Q: How does a small helical protein grip a surface where greasy side chains are mixed with charges, amides and exposed backbone? The target is a biotin/lipoyl-containing protein from Bacillota, possibly just one domain of it, and the binder is a 92-residue minibinder.

Target: MRKFNINVNGTMYEVDVEEVGGDAPVRPSVQAAKPAPKAATPKKQTPKAAVVEGQVDIKSPMPGSIFKINVSENETVEAGQVLLILEAMKMENEIVAPQAGTVSKIMVNEGVSVNTGDQLVIIE

Starting binder: SLLDYVKRKFSKEELADLLVYNIAREYRRVLGGRIDYYGYSPEYEKYPLSVNEMFALLRYVYDEGVITEEEMKMLFRILMRIWNEKMRRAAQ

In silico complex, binder last:
Amino acid sequence: MRKFNINVNGTMYEVDVEEVGGDAPVRPSVQAAKPAPKAATPKKQTPKAAVVEGQVDIKSPMPGSIFKINVSENETVEAGQVLLILEAMKMENEIVAPQAGTVSKIMVNEGVSVNTGDQLVIIE
Amino acid sequence: SLLDYVKRKFSKEELADLLVYNIAREYRRVLGGRIDYYGYSPEYEKYPLSVNEMFALLRYVYDEGVITEEEMKMLFRILMRIWNEKMRRAAQ
């Protein structure tokens, strides 16, 4: 494999990686996520919530699945508070609130698959 | 798309270098962070990727076996920090 020497914020990382390899279930990423008719066709479904002035929508940064939703509709959240856990790239990734506010709508459920740009949560 | 174009133009190994270049640039611009790395080329400056494109390219080079899982996770954490900060700024 390739060696990366990565110095992140003044900390040098030498990545002679232990290949943790493989759990075989990876294949759905490239083929299944891409060939899905809705993923390959433009998303013309417009049931997405409209974002009104003063609202912020939190969108998925990449394809994955919703592992856990940590908030409820009408809950007050603080900036940096974990809203949900997105499983992507073999990692559980915290999606956090970009600002304080009240959860106006949760657009997803635990266990569903999402694509880049799908709305996850709307905060007011 | 730019992503499709660069995937045709560059080898898988060059794509990993292009990805690291773009991550390092955004990491510095957005968070003031620094990444020292091999594989810089002045040509990569012509292909500024969006954060979404960087996520997609990270997935691609990992799936192609060019980078290890540990490298992928490290770069992914940096991308997530950049993404979260850009979202925070957009909310202001």

A: It has to cover the nonpolar groups without leaving polar ones stranded away from water. Every structure and outcome here is a computed prediction, not an observation. At the start, the binder's helices 4 and 5 lie across target P61, M62, M89 and M91, while helix 2 and parts of helix 5 meet the target's N-terminal region. Each candidate is compared with the parent, the best design so far, and all changes are in the binder.

Q: What does R59→K in helix 4 do?

A: It is predicted to be neutral. Lysine rests against target M89 as arginine does, suggesting that the aliphatic stem they share is enough. The binder shifts, and its M74 loses touch with target V15. The parent stays.

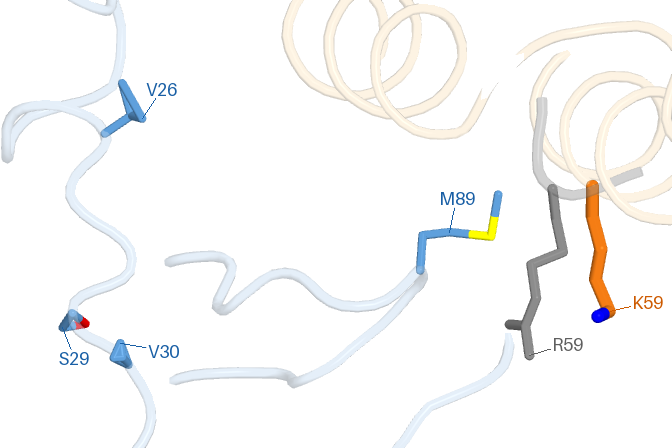
R59→K near target V26, S29, V30 and M89, with the old side chain gray, the new one orange and target residues blue. Only one of the repeated predictions is pictured each time, with dashes for its possible hydrogen bonds; the discussion ignores those that don't recur across predictions.

Q: What about E69→W in helix 5?

A: Computed binding goes down, so the change is dropped. The glutamate only grazes target K90, and with tryptophan the complex has no reliable predicted arrangement. A bulky ring may fit poorly where an acid sits near that lysine.

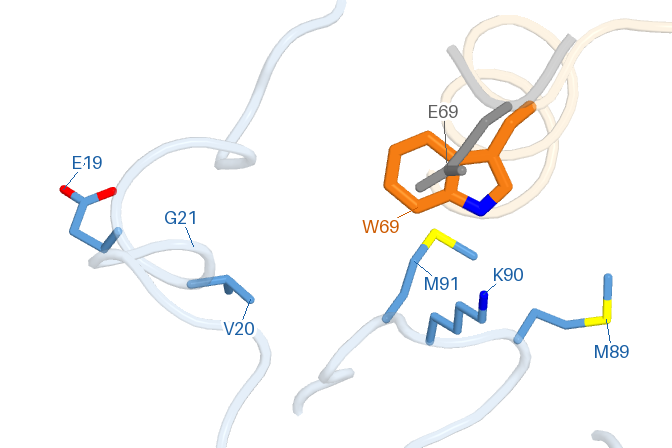
E69→W with target M89, K90 and M91.

Q: And G65→A, in the loop before helix 5?

A: Computed binding holds level. Neither residue makes a lasting contact with the target. The binder moves, but the added methyl brings no evident benefit and is not kept.

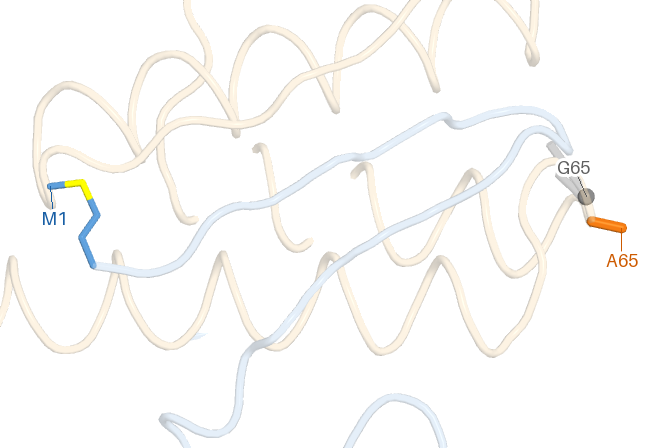
G65→A with target M1.

Q: How does E69→W/E71→R, both in helix 5, compare?

A: It underperforms in silico. In the parent, E69 is at the fringe of target K90 and E71 lies against target F4, V15 and V17. The candidate cannot be placed with any certainty. Since the tryptophan is unfavorable alone, this says little about reversing the charge at 71.

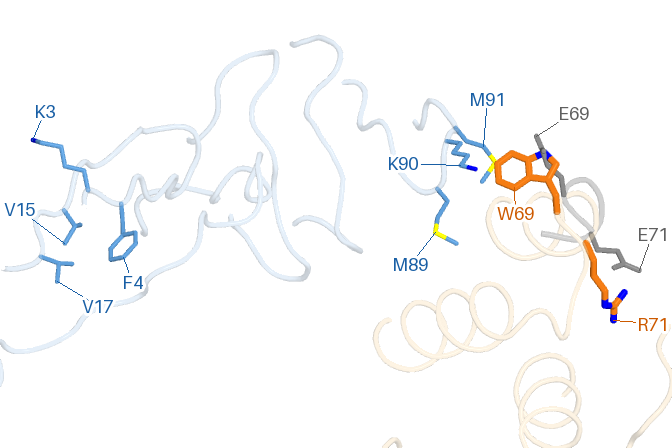
E69→W/E71→R with target F4, V15, V17 and K90.

Q: What comes of D63→H/E69→Y, in helices 4 and 5?

A: The pair is predicted to impair binding. D63 has no stable target partner, E69 has only its glancing contact with target K90, and the new binding geometry is uncertain. A second aromatic at 69 fits the idea that rings are unwelcome there, though the histidine could also be responsible.

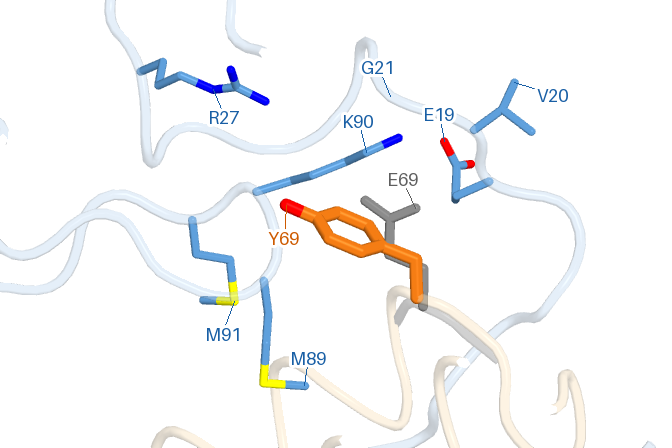
E69→Y with target M89, K90 and M91.

Q: Take E13→R/D36→E, in helix 2 and a loop.

A: This is expected to bind about as well as the parent, which stays. E13's backbone hydrogen bond with target R2 gives way to an arginine that just brushes target V17, and binder D17 loses its salt bridge to R2 as the binder shifts. Meanwhile, position 36 goes from skimming the target strand to leaning on N5 and forming backbone-to-backbone hydrogen bonds with N5 and I6. The gains and losses may cancel.

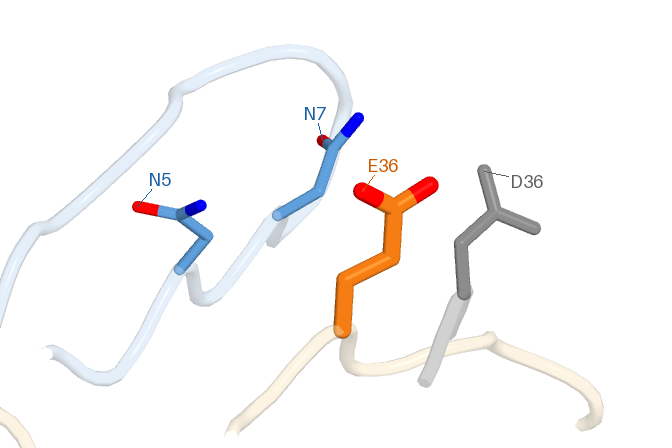
D36→E with target N5 and N7.

Q: What does F55→Y/Y62→R do in helix 4?

A: It is predicted to be deleterious. In the parent, F55 covers target P61 and M62, and Y62 hydrogen-bonds to target K90. No dependable complex emerges for the candidate. A hydroxyl might disturb the nonpolar patch, or the arginine might repel K90, but the two cannot be separated.

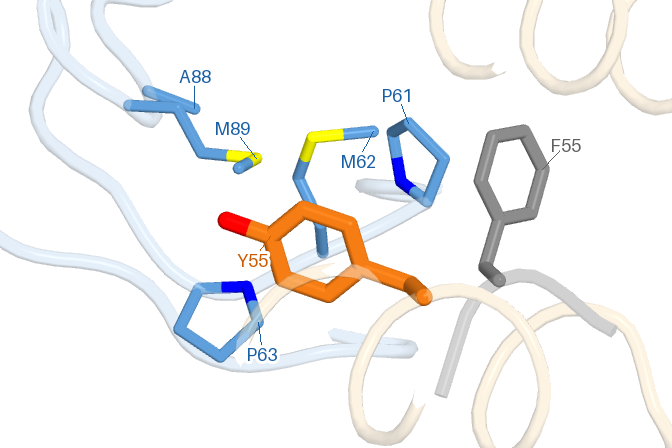
F55→Y with target P61, M62, P63, A88 and M89.

Q: And R88→S, late in helix 5?

A: Computed binding is essentially unchanged. Both side chains only skim target P98, so length and charge seem to matter little here. The parent keeps its arginine.

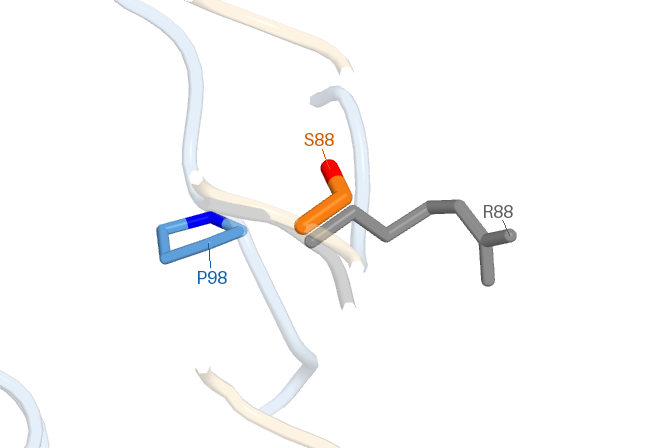
R88→S with target P98.

Q: How about E69→D/I78→V, both in helix 5?

A: The pair is predicted to be neutral and is not carried forward. Aspartate forms a salt bridge with target K90, and valine retains isoleucine's contact with target V8. The binder resettles, bringing its Y62, L75 and F76 against target M89, I6 and A88 respectively, while its M74 leaves target V15. A short acid is thus tolerated at 69, but the new ion pair yields no net gain.

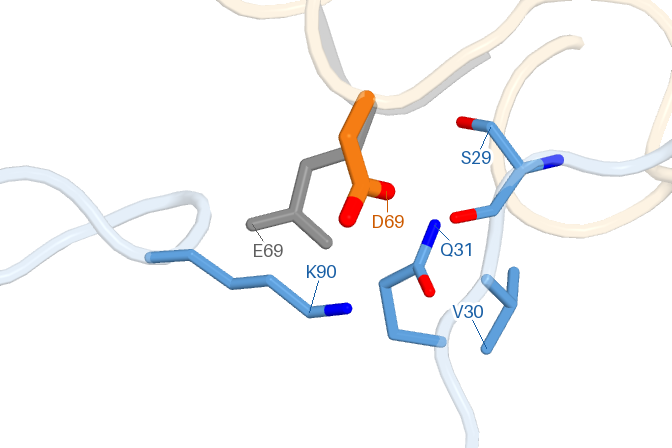
E69→D with target K90, S29, V30 and Q31, the old binder overlaid on the new pose.

Q: What happens with D17→S in helix 2?

A: It performs like the parent in silico, so the aspartate remains. The salt bridge to target R2 disappears, and serine only just reaches target F4 in a shifted complex. That bridge appears dispensable, perhaps because water competes well for both charges.

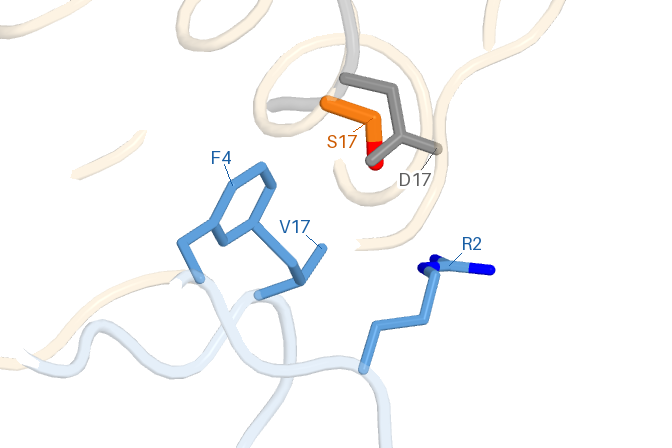
D17→S with target R2, F4 and V17.

Q: And the loop change I35→M?

A: Computed binding stays about the same, and the parent stands. Methionine takes over the contact with target I6, and a shift brings binder Y62 against target M89. Either a branched or a flexible hydrophobic side chain seems to serve.

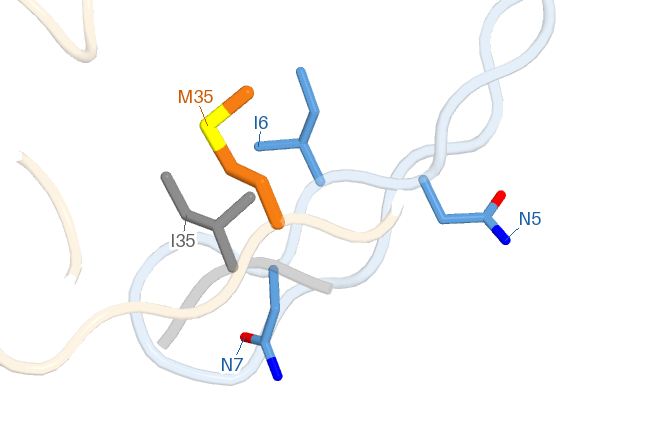
I35→M with target N5, I6 and N7.

Q: What about its neighbor, D36→F?

A: That is expected to be a weaker binder. Aspartate lightly touches target N5, I6 and N7, whereas the phenylalanine version has no trustworthy placement. Glutamate is tolerated here in the earlier pair, so this strand edge may suit a polar side chain better than a large ring.

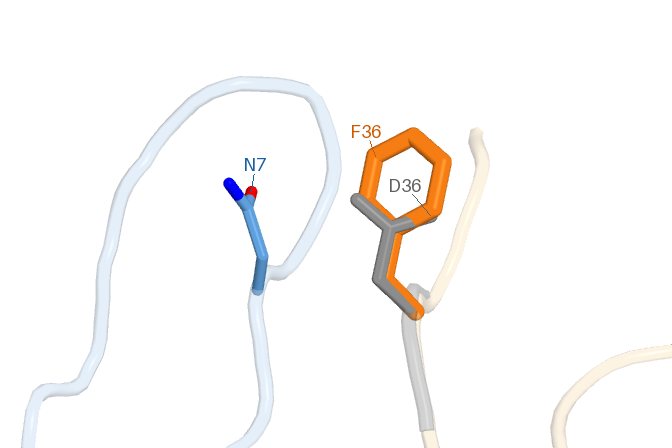
D36→F with target N7.

Q: How does R59→W/F76→H, in helices 4 and 5, fare?

A: Computed binding falls. The parent's R59 lies along target M89, and its F76 sits among target M62, M89, M91 and N93. How the candidate would dock is unclear. Tryptophan could crowd M89 or histidine could fit badly, and neither change can be singled out.

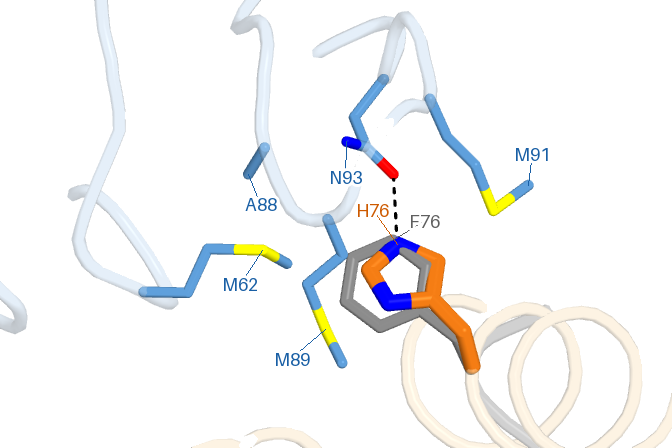
F76→H with target M62, A88, M89, M91 and N93.

Q: What of N52→S/R59→Q, both in helix 4?

A: It is predicted to be neutral, leaving the parent in place. Serine retains only a trace of asparagine's contact with target T116, while glutamine still meets target M89. The binder shifts and its M74 parts from target V15. Position 59 apparently does not need a positive charge.

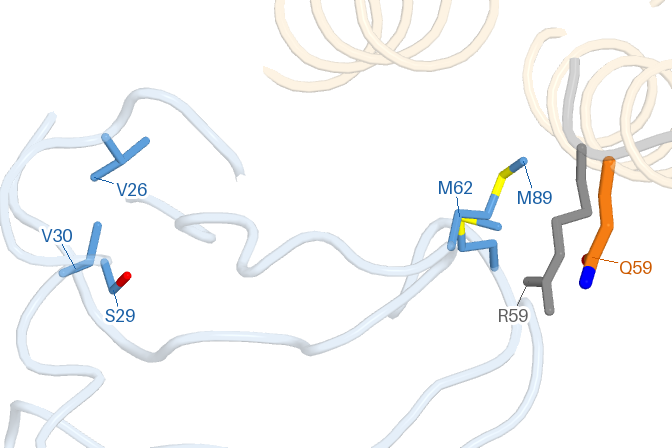
R59→Q with target V26, S29, V30, M62 and M89.

Q: And I67→F/K73→W, in the loop and helix 5?

A: This candidate underperforms in silico. I67 has no persistent target contact in the parent, and K73 lies against target M91. With both rings present, the predicted complex is too uncertain to read. Added bulk is a possible cause, but the contacts do not settle it.

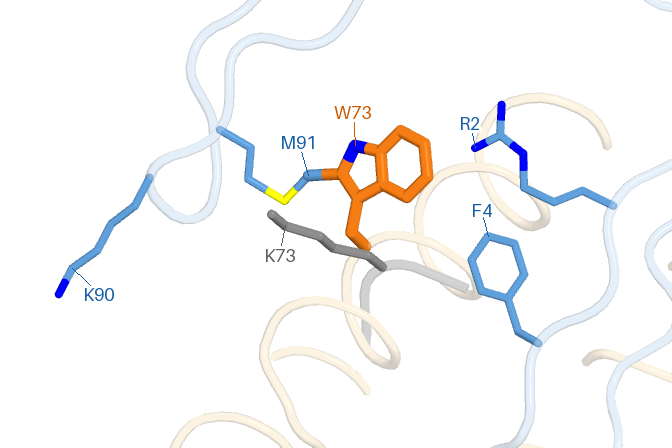
K73→W with target R2, F4, K90 and M91.

Q: What does F76→D in helix 5 do?

A: It is predicted to improve binding greatly, and becomes the parent. Phenylalanine touches target M62, M89, M91 and N93, whereas aspartate keeps only M91. Farther along the helix, however, binder M80 now reaches target N93 and binder N84 reaches target V96. Removing the ring may let helix 5 seat better along that strand. Size may not be the whole explanation, since the somewhat smaller histidine appears only in an unfavorable pair.

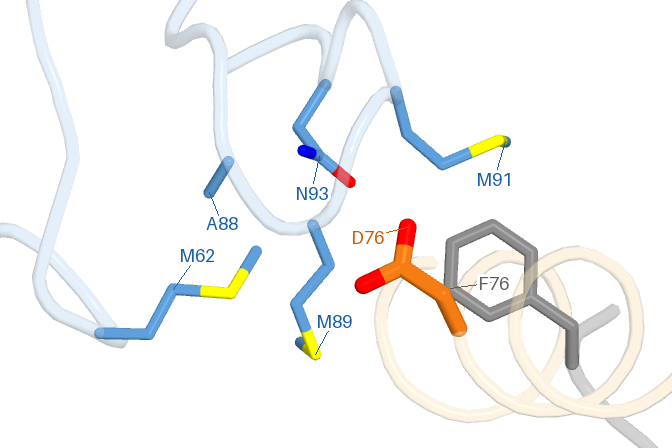
F76→D with target M62, A88, M89, M91 and N93.

Q: On that parent, what about N52→D/A91→I, in helices 4 and 5?

A: Computed binding drops sharply, and both changes are discarded. In this parent, N52 hydrogen-bonds to the backbone of target P61. Aspartate still touches target T116 but loses that bond, plausibly because it cannot donate to a carbonyl. Isoleucine adds target V56 to alanine's contacts with P98 and Q99, yet the binder shifts and its E13 loses the backbone bond with target R2. Either change could be the costly one.

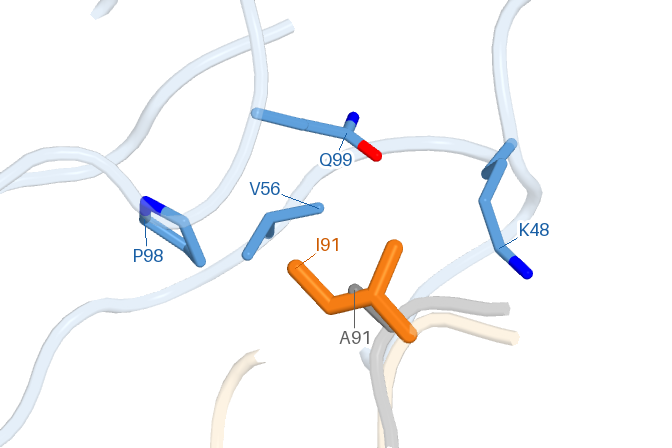
A91→I with target K48, V56, P98 and Q99.

Q: And R81→T/A91→W, both in helix 5?

A: The pair is predicted to impair binding, so the parent stays. Threonine gives up arginine's faint contact with target V8 and N9. In a shifted complex, tryptophan meets target Q55, V56 and P98 but no longer Q99. Both larger residues at 91 occur in unfavorable candidates, hinting that the helix tip has little room, though neither is tested alone.

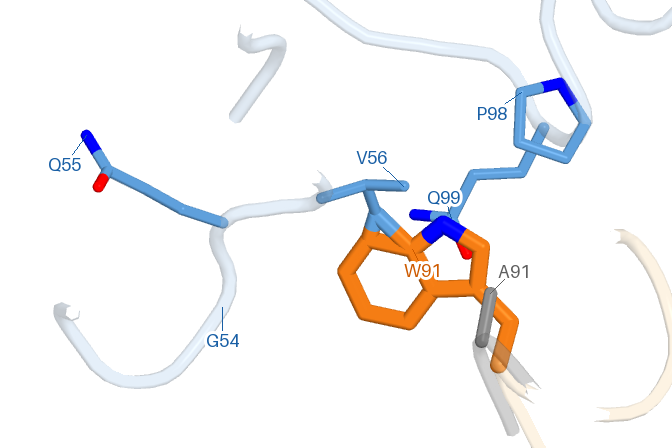
A91→W with target G54, Q55, V56, P98 and Q99, the old binder overlaid on the new pose.

Q: What comes of D76→N/N84→Q, both in helix 5?

A: It is expected to be a much stronger binder, and becomes the parent. Asparagine 76 keeps target M91, adds M89 and hydrogen-bonds to N93. Glutamine 84 keeps target V96 and hydrogen-bonds to the backbone of E94. A neutral amide probably sits more easily than an acid beside methionines, and glutamine's extra methylene may supply the reach to the strand, but credit belongs to the pair. As the binder shifts, its Y62 and M72 settle against target K90, and its M80 leaves target P61.

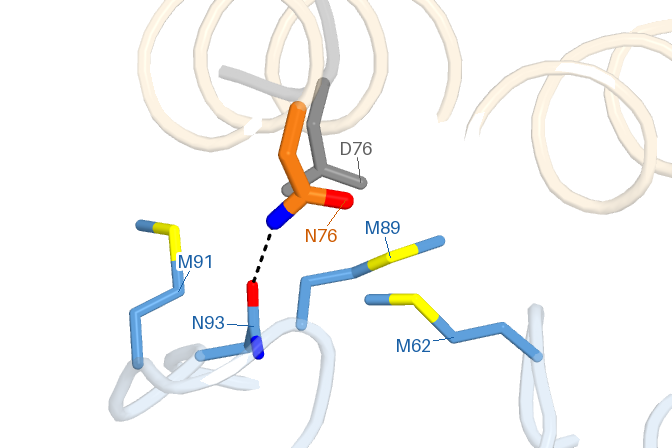
D76→N with target M62, M89, M91 and N93.

Q: Which design is best overall?

A: That one, which differs from the start by F76→N/N84→Q. It far outperforms the start in silico, with a confidently predicted interface.

Final binder: SLLDYVKRKFSKEELADLLVYNIAREYRRVLGGRIDYYGYSPEYEKYPLSVNEMFALLRYVYDEGVITEEEMKMLNRILMRIWQEKMRRAAQ

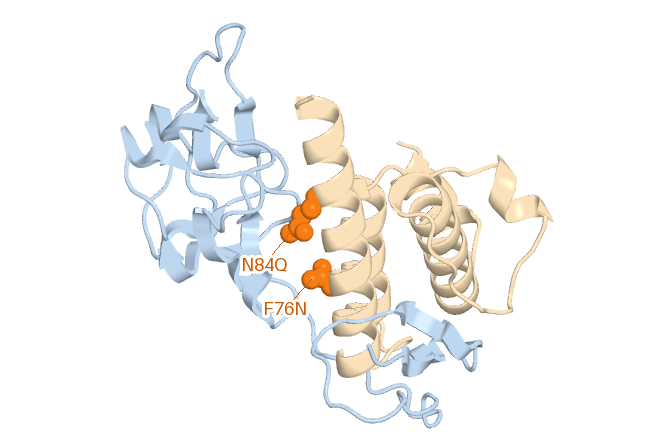
The whole final complex, with the target pale blue, the binder pale orange and side chains that differ from the start as orange spheres.

Q: What does this target want from a binder?

A: The predictions favor nonpolar cover with well-placed amides along helix 5. Position 76, facing target M89, M91 and N93, does best with a small polar residue, and the favored combination is asparagine there with glutamine at 84 reaching the backbone of target E94.

Around these, binder F55 covers target P61 and M62, M80 meets M62 and N93, and W83 meets P61 and I95. Binder L58, R59 and M72 surround target M89, with lysine or glutamine also tolerated at 59. Binder V20 and M74 supply hydrophobic contacts to the N-terminal strands, although that region is arranged differently from the start. Most of these supporting residues are never varied alone, so their roles are inferred from contacts.

The predictions disfavor large rings at binder positions 36 and 69, where acids are tolerated, and, less certainly, bulk at 91 or an acid at 52. Making or breaking a peripheral salt bridge has little net effect on computed binding. They also warn against assuming that a methionine-rich patch needs an aromatic partner, since the clearest single predicted gain comes from taking one away.